# Editing a minibinder against a Streptomyces helix-turn-helix regulator

The target is a helix-turn-helix transcriptional regulator from Streptomyces.

Target sequence: MPPVRTSNNRTLRDIAGEAREVIERGVEDPDISPVLIARTLGISVRTLHRSFSTTGESVMALVRRRRLQKAHEDLVQSGDIAKVSEIAARWLFSDASHFIRNFKSIYGATPAAYLRSLKNTRDS

Starting binder: MSYLTEEMREFLRSNPGDFEAFLEVKAEAVRELRRRKGLPPGTYPPELAREVAEVFDEVMRAWRAAQ

Co-folded model of the target and the binder:
Amino acid sequence: MPPVRTSNNRTLRDIAGEAREVIERGVEDPDISPVLIARTLGISVRTLHRSFSTTGESVMALVRRRRLQKAHEDLVQSGDIAKVSEIAARWLFSDASHFIRNFKSIYGATPAAYLRSLKNTRDS
Amino acid sequence: MSYLTEEMREFLRSNPGDFEAFLEVKAEAVRELRRRKGLPPGTYPPELAREVAEVFDEVMRAWRAAQ
């Protein structure tokens, strides 16, 4: 599919890259939304969604996935299952149970089991 | 200069372990930063990323201290 150009000579690929940068800056911000991202980029919400049309993932799905990845990084770096509630809060999960379910869906294990697996590998 | 007001700190102290209270304070602290900087609708410019990260870190410390 040929690149679509906006009136300011940005391609949809350029817009998707810019949106990813906005998402990285705002991943911890509770107010992030497609409307907020589009306003930041000076584009319509429709153009923002179109820039993601071939990625297989919506804009907010990307935000949620990046938040989960950040939570995973925090969990691994802390190595401390007692931090799960704090990590869930930091990365904007509605509660610890919601975080645990989403983490298990992506990483194949609960945070507790995941940390045990990492510790056993290092201790062996 | 802190963007976390004493009212916000008291709210966290009165609601230990409350995810909704934490999220409300995070959002309000960044909105306060936006207000003081006179930012247009949208997120914030890249050059403020460190200051915004410091705001979020301050809120986390206050929430942790309120536990």

All structures and outcomes here are computed rather than measured, and may not reflect real binding.

1. Is Y44→F, in the binder's loop, bad news for predicted binding? Yes, it does worse than the starting design, which remains the current lead. Y44 rests against target R25 and hydrogen-bonds to its backbone. Phenylalanine lacks the hydroxyl, which may be why the model cannot place this variant reliably.

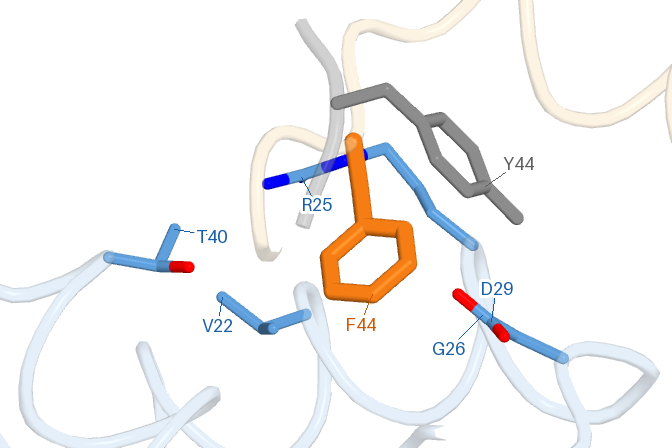
Y44→F near target R25, G26 and D29, with the old side chain gray, the new one orange and target residues blue. These views use one predicted model apiece and draw its polar contacts as dashes; a bond that most other predictions lack is treated as absent in the text.

2. Tighter or looser predicted binding after F56→Y, in helix 3? Looser, so the edit is dropped. F56 lies against target E28 and D29. The variant has no dependable bound structure, so we can only guess that the added hydroxyl is hard to accommodate.

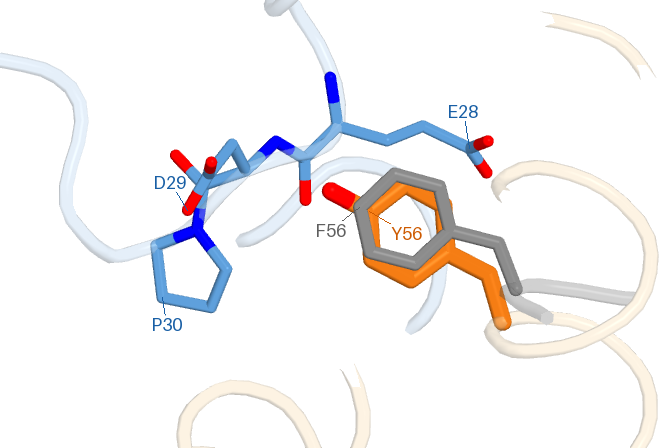
F56→Y with target E28, D29 and P30.

3. Where does the A27→L variant land relative to the current lead? Far above it in the prediction, and it takes over. On helix 2, alanine reaches only target P30, while leucine also meets D31. Covering more of this target loop probably outweighs binder L23 losing touch with target L92 and binder R64 nearing the like-charged target K83.

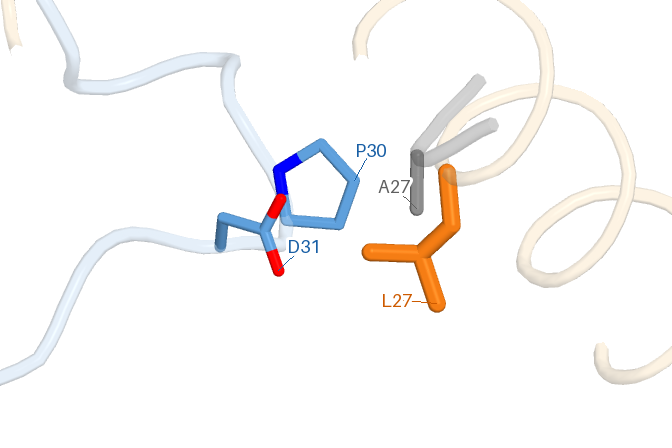
A27→L with target P30 and D31.

4. With L27 in place, is Y44→F expected to hurt binding? Yes, badly, and the tyrosine stays. Here Y44 only grazes target R25, G26 and D29, yet its replacement leaves the binding mode uncertain. Such light contacts don't explain the loss.

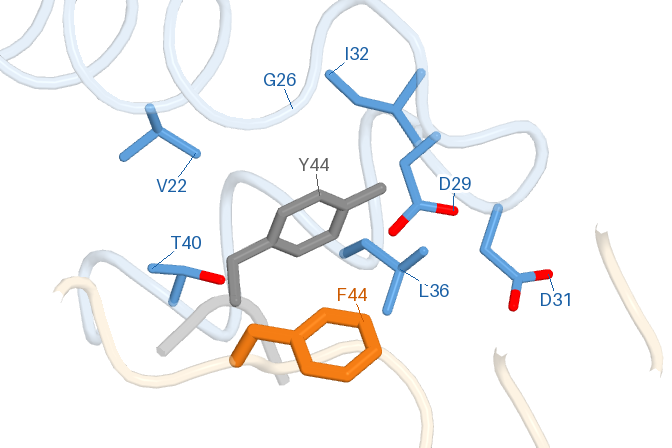
Y44→F laid onto the earlier design's pose, near target G26, D29 and I32.

5. Does the model expect a tighter or looser hold after F19→W, in helix 2? Much looser, and the edit is discarded. F19 sits against target A88, A89, F93, S94 and D95. The larger tryptophan gives up F93 and picks up S85 and A96, while binder A49 meets target R25. Touching more of the target evidently need not mean fitting it better.

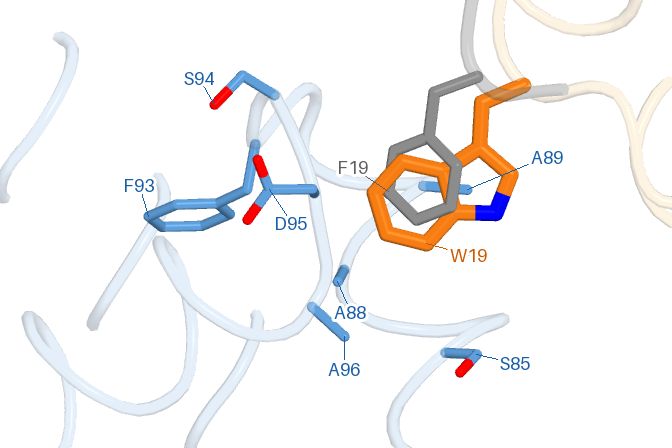
F19→W with target S85, A88, A89 and F93 through A96.

6. Where do F19→W, L23→Q and K26→R together land against the current lead? Above it, as computed, and all three are kept. W19 now touches only target A89. Q23 trades leucine's contact with target P30 for a hydrogen bond to the A89 backbone. R26 loses lysine's salt bridge to target E28, but keeps the bonds to the E28 and R90 backbones, adds one to that of A89, and lies against P30, R90 and L92. Arginine's branched tip is well suited to gathering backbone carbonyls, though no single edit can claim the gain.

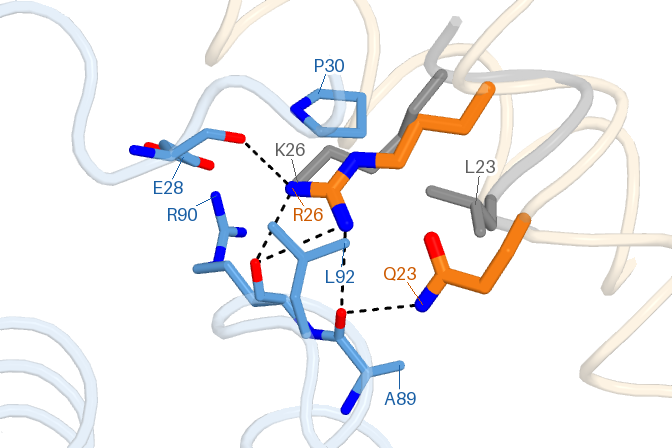
K26→R and L23→Q with target E28, P30, A89, R90 and L92.

7. Is M60→H, in helix 3, bad news for modelled binding? Yes, very, so methionine stays. M60 leans on target E86, and with histidine no convincing complex emerges. A rigid, polar ring may be a poor stand-in for a flexible, greasy chain.

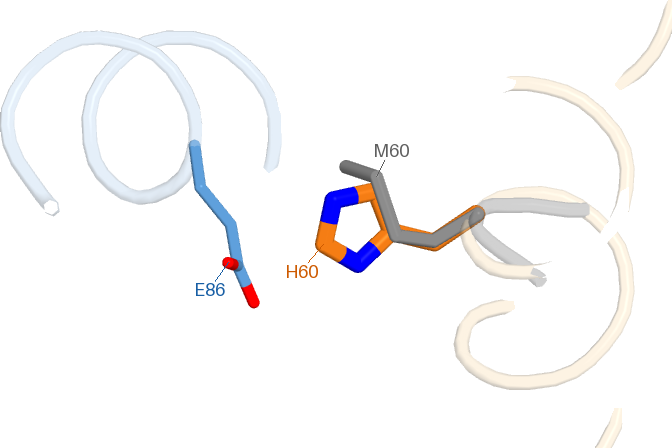
M60→H laid onto the earlier design's pose, beside target E86.

8. Should we expect tighter or looser binding after A53→P? Far looser, and the edit is set aside. A53 only brushes target E28 and R90, but it sits within helix 3, where proline cannot donate the usual backbone hydrogen bond. A distorted helix could explain why the model finds no settled arrangement.

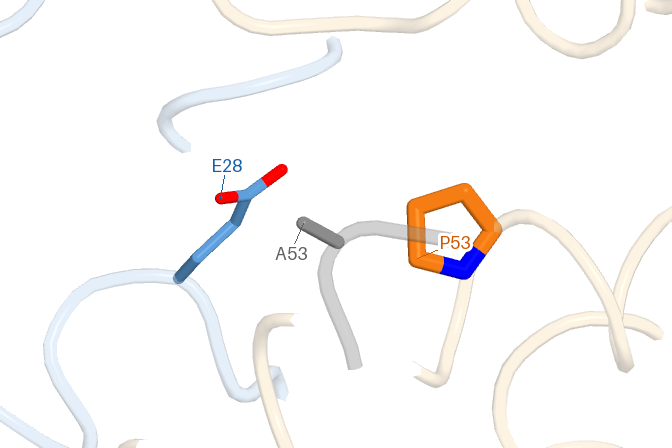
A53→P laid onto the earlier design's pose, near target E28.

9. How does a variant with R26→M, A49→V and F56→M compare with the current lead? It is predicted to fall far below, and none of the edits is kept. Methionine cannot make R26's hydrogen bonds to the target backbone, and F56, by now resting on target E86, A89 and R90, loses its ring. A49 hardly reaches target R25. The variant docks unreliably, and this step cannot divide the blame.

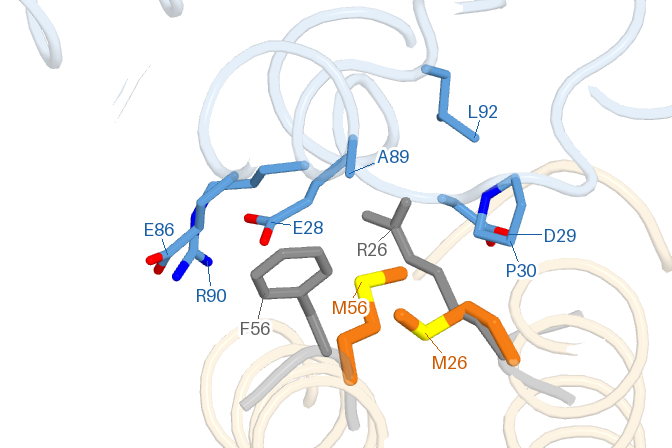
R26→M and F56→M laid onto the earlier design's pose, with target E28, P30, A89 and R90.

10. On the current lead, does Y44→F harm predicted binding? No, it helps, and it is carried forward. Y44 now lies against target V22, G26, D29 and I32, and bonds to R25 through its own backbone, which needs no hydroxyl. F44 keeps all this and also reaches L36 and T40. The edits of step 6 seem to have reseated the ring on a largely nonpolar patch, which could be why an edit that lost in steps 1 and 4 pays off here.

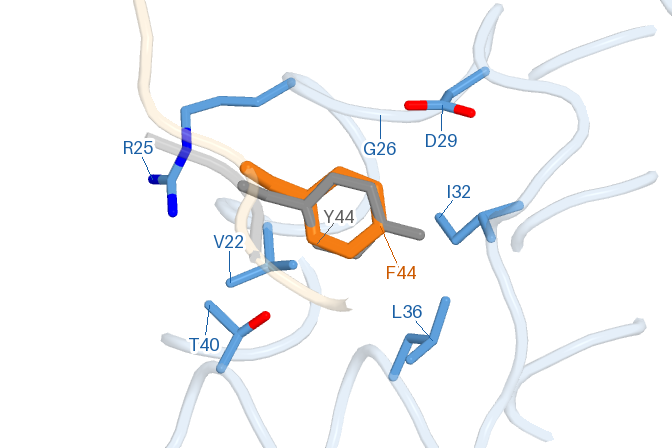
Y44→F with target V22, G26, I32, L36 and T40.

11. Is binding computed to be tighter or looser after D57→N, in helix 3? Neither, really, so aspartate stays. Its salt bridge with target R90 becomes a hydrogen bond, and binder V52 slips off target E28. A neutral polar partner seems to serve R90 about as well as a charged one.

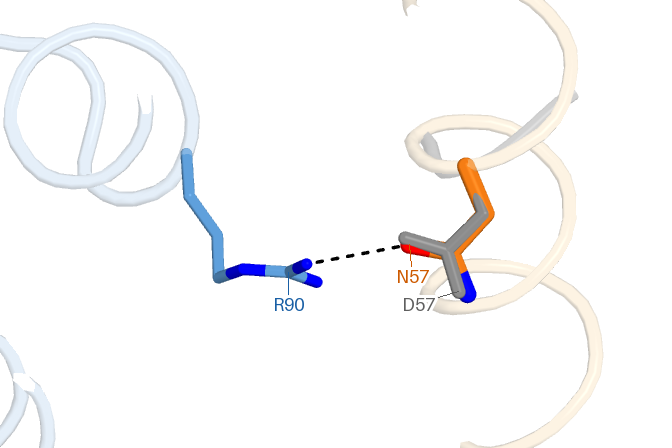
D57→N with target R90.

12. Where does R34→Q, in helix 2, leave the design? Far below the current lead in the prediction, so arginine is retained. R34 forms a salt bridge with target D29, and the shorter, uncharged glutamine yields no trustworthy complex. This acidic target loop probably needs the positive charge, the reach, or both.

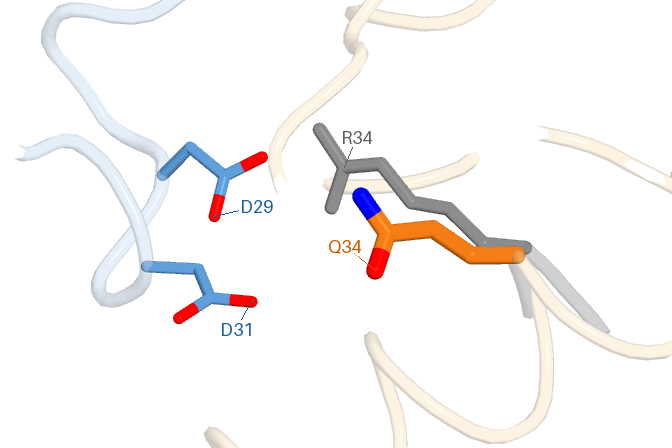
R34→Q laid onto the earlier design's pose, with target D29 and D31.

13. Is F56→L bad news for the expected binding? Yes, by a wide margin, and it is dropped. Leucine leaves target E86, A89 and R90 for E28 and P30. The binder's D57 loses its salt bridge to R90 and its R26 comes off P30, despite fresh contacts from W19 and F22. The broad aromatic ring may be what keeps this region aligned.

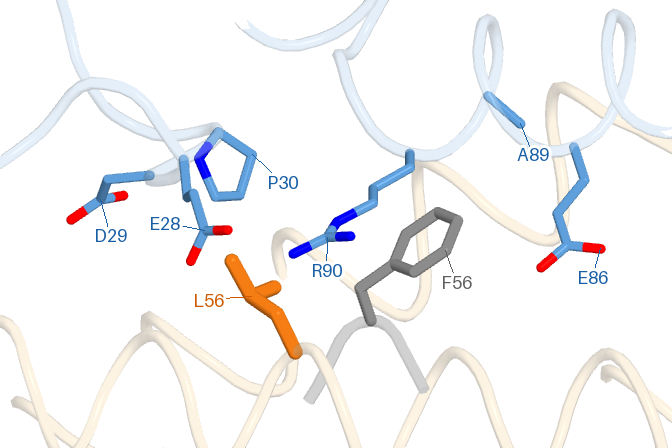
F56→L with target E28, P30, E86, A89 and R90.

14. Tighter or looser in the model after G42→Y, in the binder's loop? Much looser, so glycine stays. Its backbone hydrogen-bonds to target T40, whereas the tyrosine variant has no clear placement. The loop may need glycine's flexibility, or simply lack room for a ring.

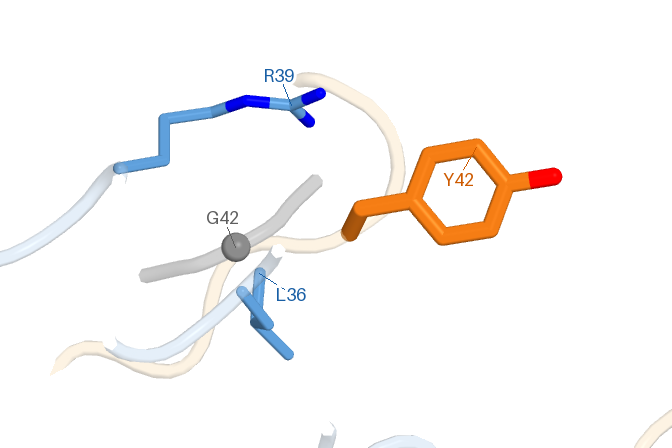
G42→Y near target L36 and R39.

15. Where does the combination of Q23→L, L27→A and F44→Y land? Far below the current lead, the model predicts, and it is discarded. L23 touches target S94 instead of bonding to the A89 backbone, and A27 no longer reaches target D31. Y44 hydrogen-bonds to target D29 but leaves V22, I32, L36 and T40. Binder R26 also loses its bond to A89. The result agrees with steps 3, 6 and 10 without isolating any one reversal.

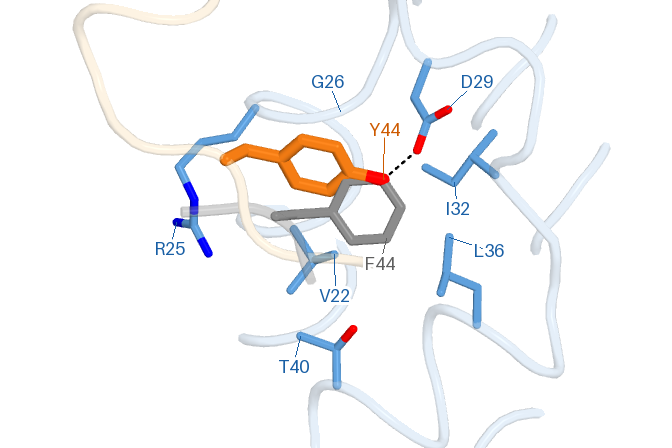
F44→Y with target V22, D29, I32, L36 and T40.

16. Does R26→M alone spell trouble for predicted binding? Yes, serious trouble, and arginine stays. R26 links the backbone of target E28 to that of A89 and R90. Methionine is long but has no side-chain hydrogen-bond donor, and the model cannot dock the variant with any certainty. That polar link is probably central to the interface.

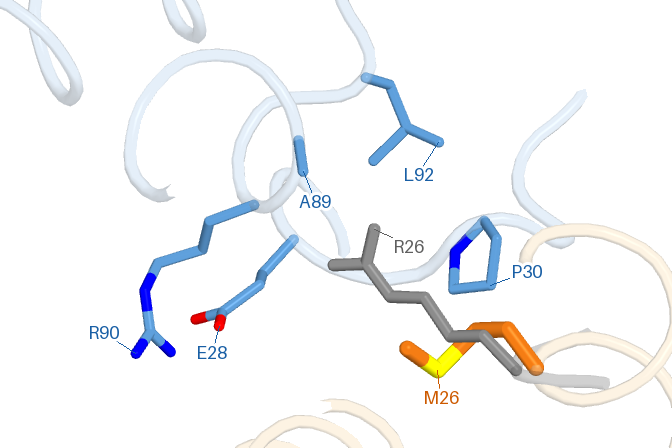
R26→M laid onto the earlier design's pose, with target E28, P30, A89, R90 and L92.

17. Tighter or looser modelled binding with F44→Y, F56→Y and R64→S? Far looser, and none is kept. Hydroxyls are added to the rings that sit by target I32 and A89, and serine cannot make R64's salt bridge from helix 3 to target E86. With no reliable structure, any of these could be responsible.

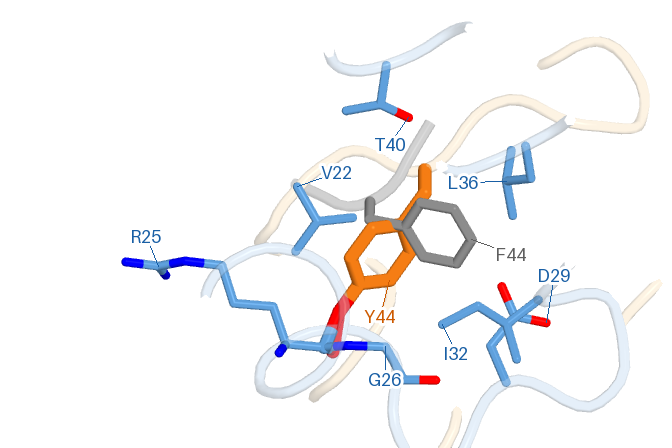
F44→Y with target V22, G26, I32, L36 and T40.

18. Where does the loop edit T43→Y stand against the current lead? Below it in the prediction, so threonine stays. Both side chains merely skim target T40. The extra bulk gains nothing, and the contacts don't explain the decline.

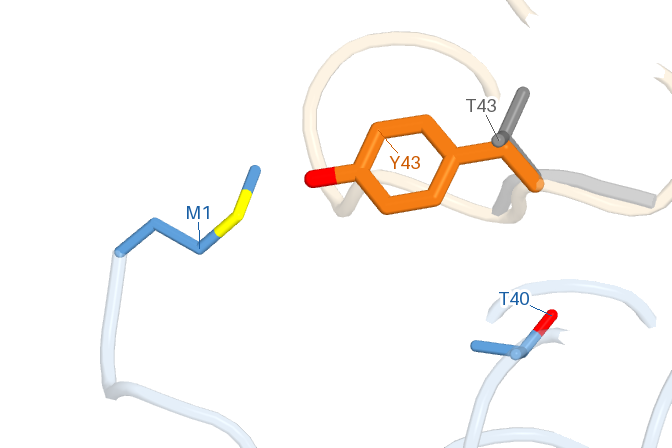
T43→Y with target M1 and T40.

19. Is F56→M by itself bad news for computed binding? Yes, very much so, and it is dropped. Methionine touches only target P30, abandoning E86, A89 and R90. Binder W19 gains contacts, but Q23 and R26 lose their bonds to the target backbone at A89 and E28 respectively. As with leucine, removing the ring appears to unsettle the residues around it.

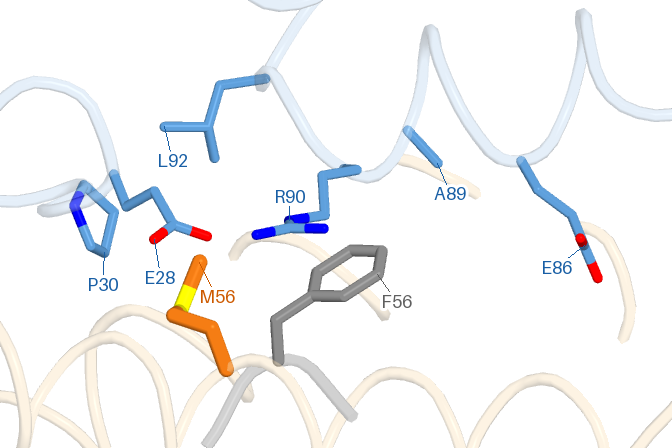
F56→M with target P30, E86, A89 and R90.

The best design is the one from step 10, carrying F19→W, L23→Q, K26→R, A27→L and Y44→F. It is predicted to bind far better than the start, and the model is confident of its interface.

Final binder: MSYLTEEMREFLRSNPGDWEAFQEVRLEAVRELRRRKGLPPGTFPPELAREVAEVFDEVMRAWRAAQ

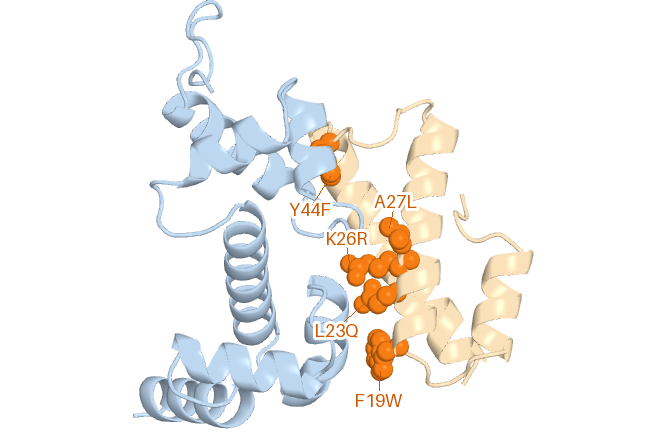
The final complex, with the target pale blue, the binder pale orange and the side chains that differ from the start as orange spheres.

So what does this target want? The predictions favor a binder that ties the target's E28–D31 loop to the helix bearing A89 and R90. Arginine at binder position 26 does this through hydrogen bonds to the target backbone, with Q23 alongside. Leucine at 27 covers target P30 and D31, and arginine at 34 pairs with target D29. In helix 3, they favor phenylalanine at 56 over tyrosine, leucine or methionine, and methionine at 60 over histidine, while position 57 accepts aspartate or asparagine opposite target R90. Position 44 prefers phenylalanine against target V22, I32 and L36, but only after the edits of step 6. W19 likewise appears in a winning design only together with Q23 and R26.

The predictions argue against neutralizing R26 or R34, putting proline into helix 3 at 53, or placing a bulky tyrosine at loop positions 42 or 43.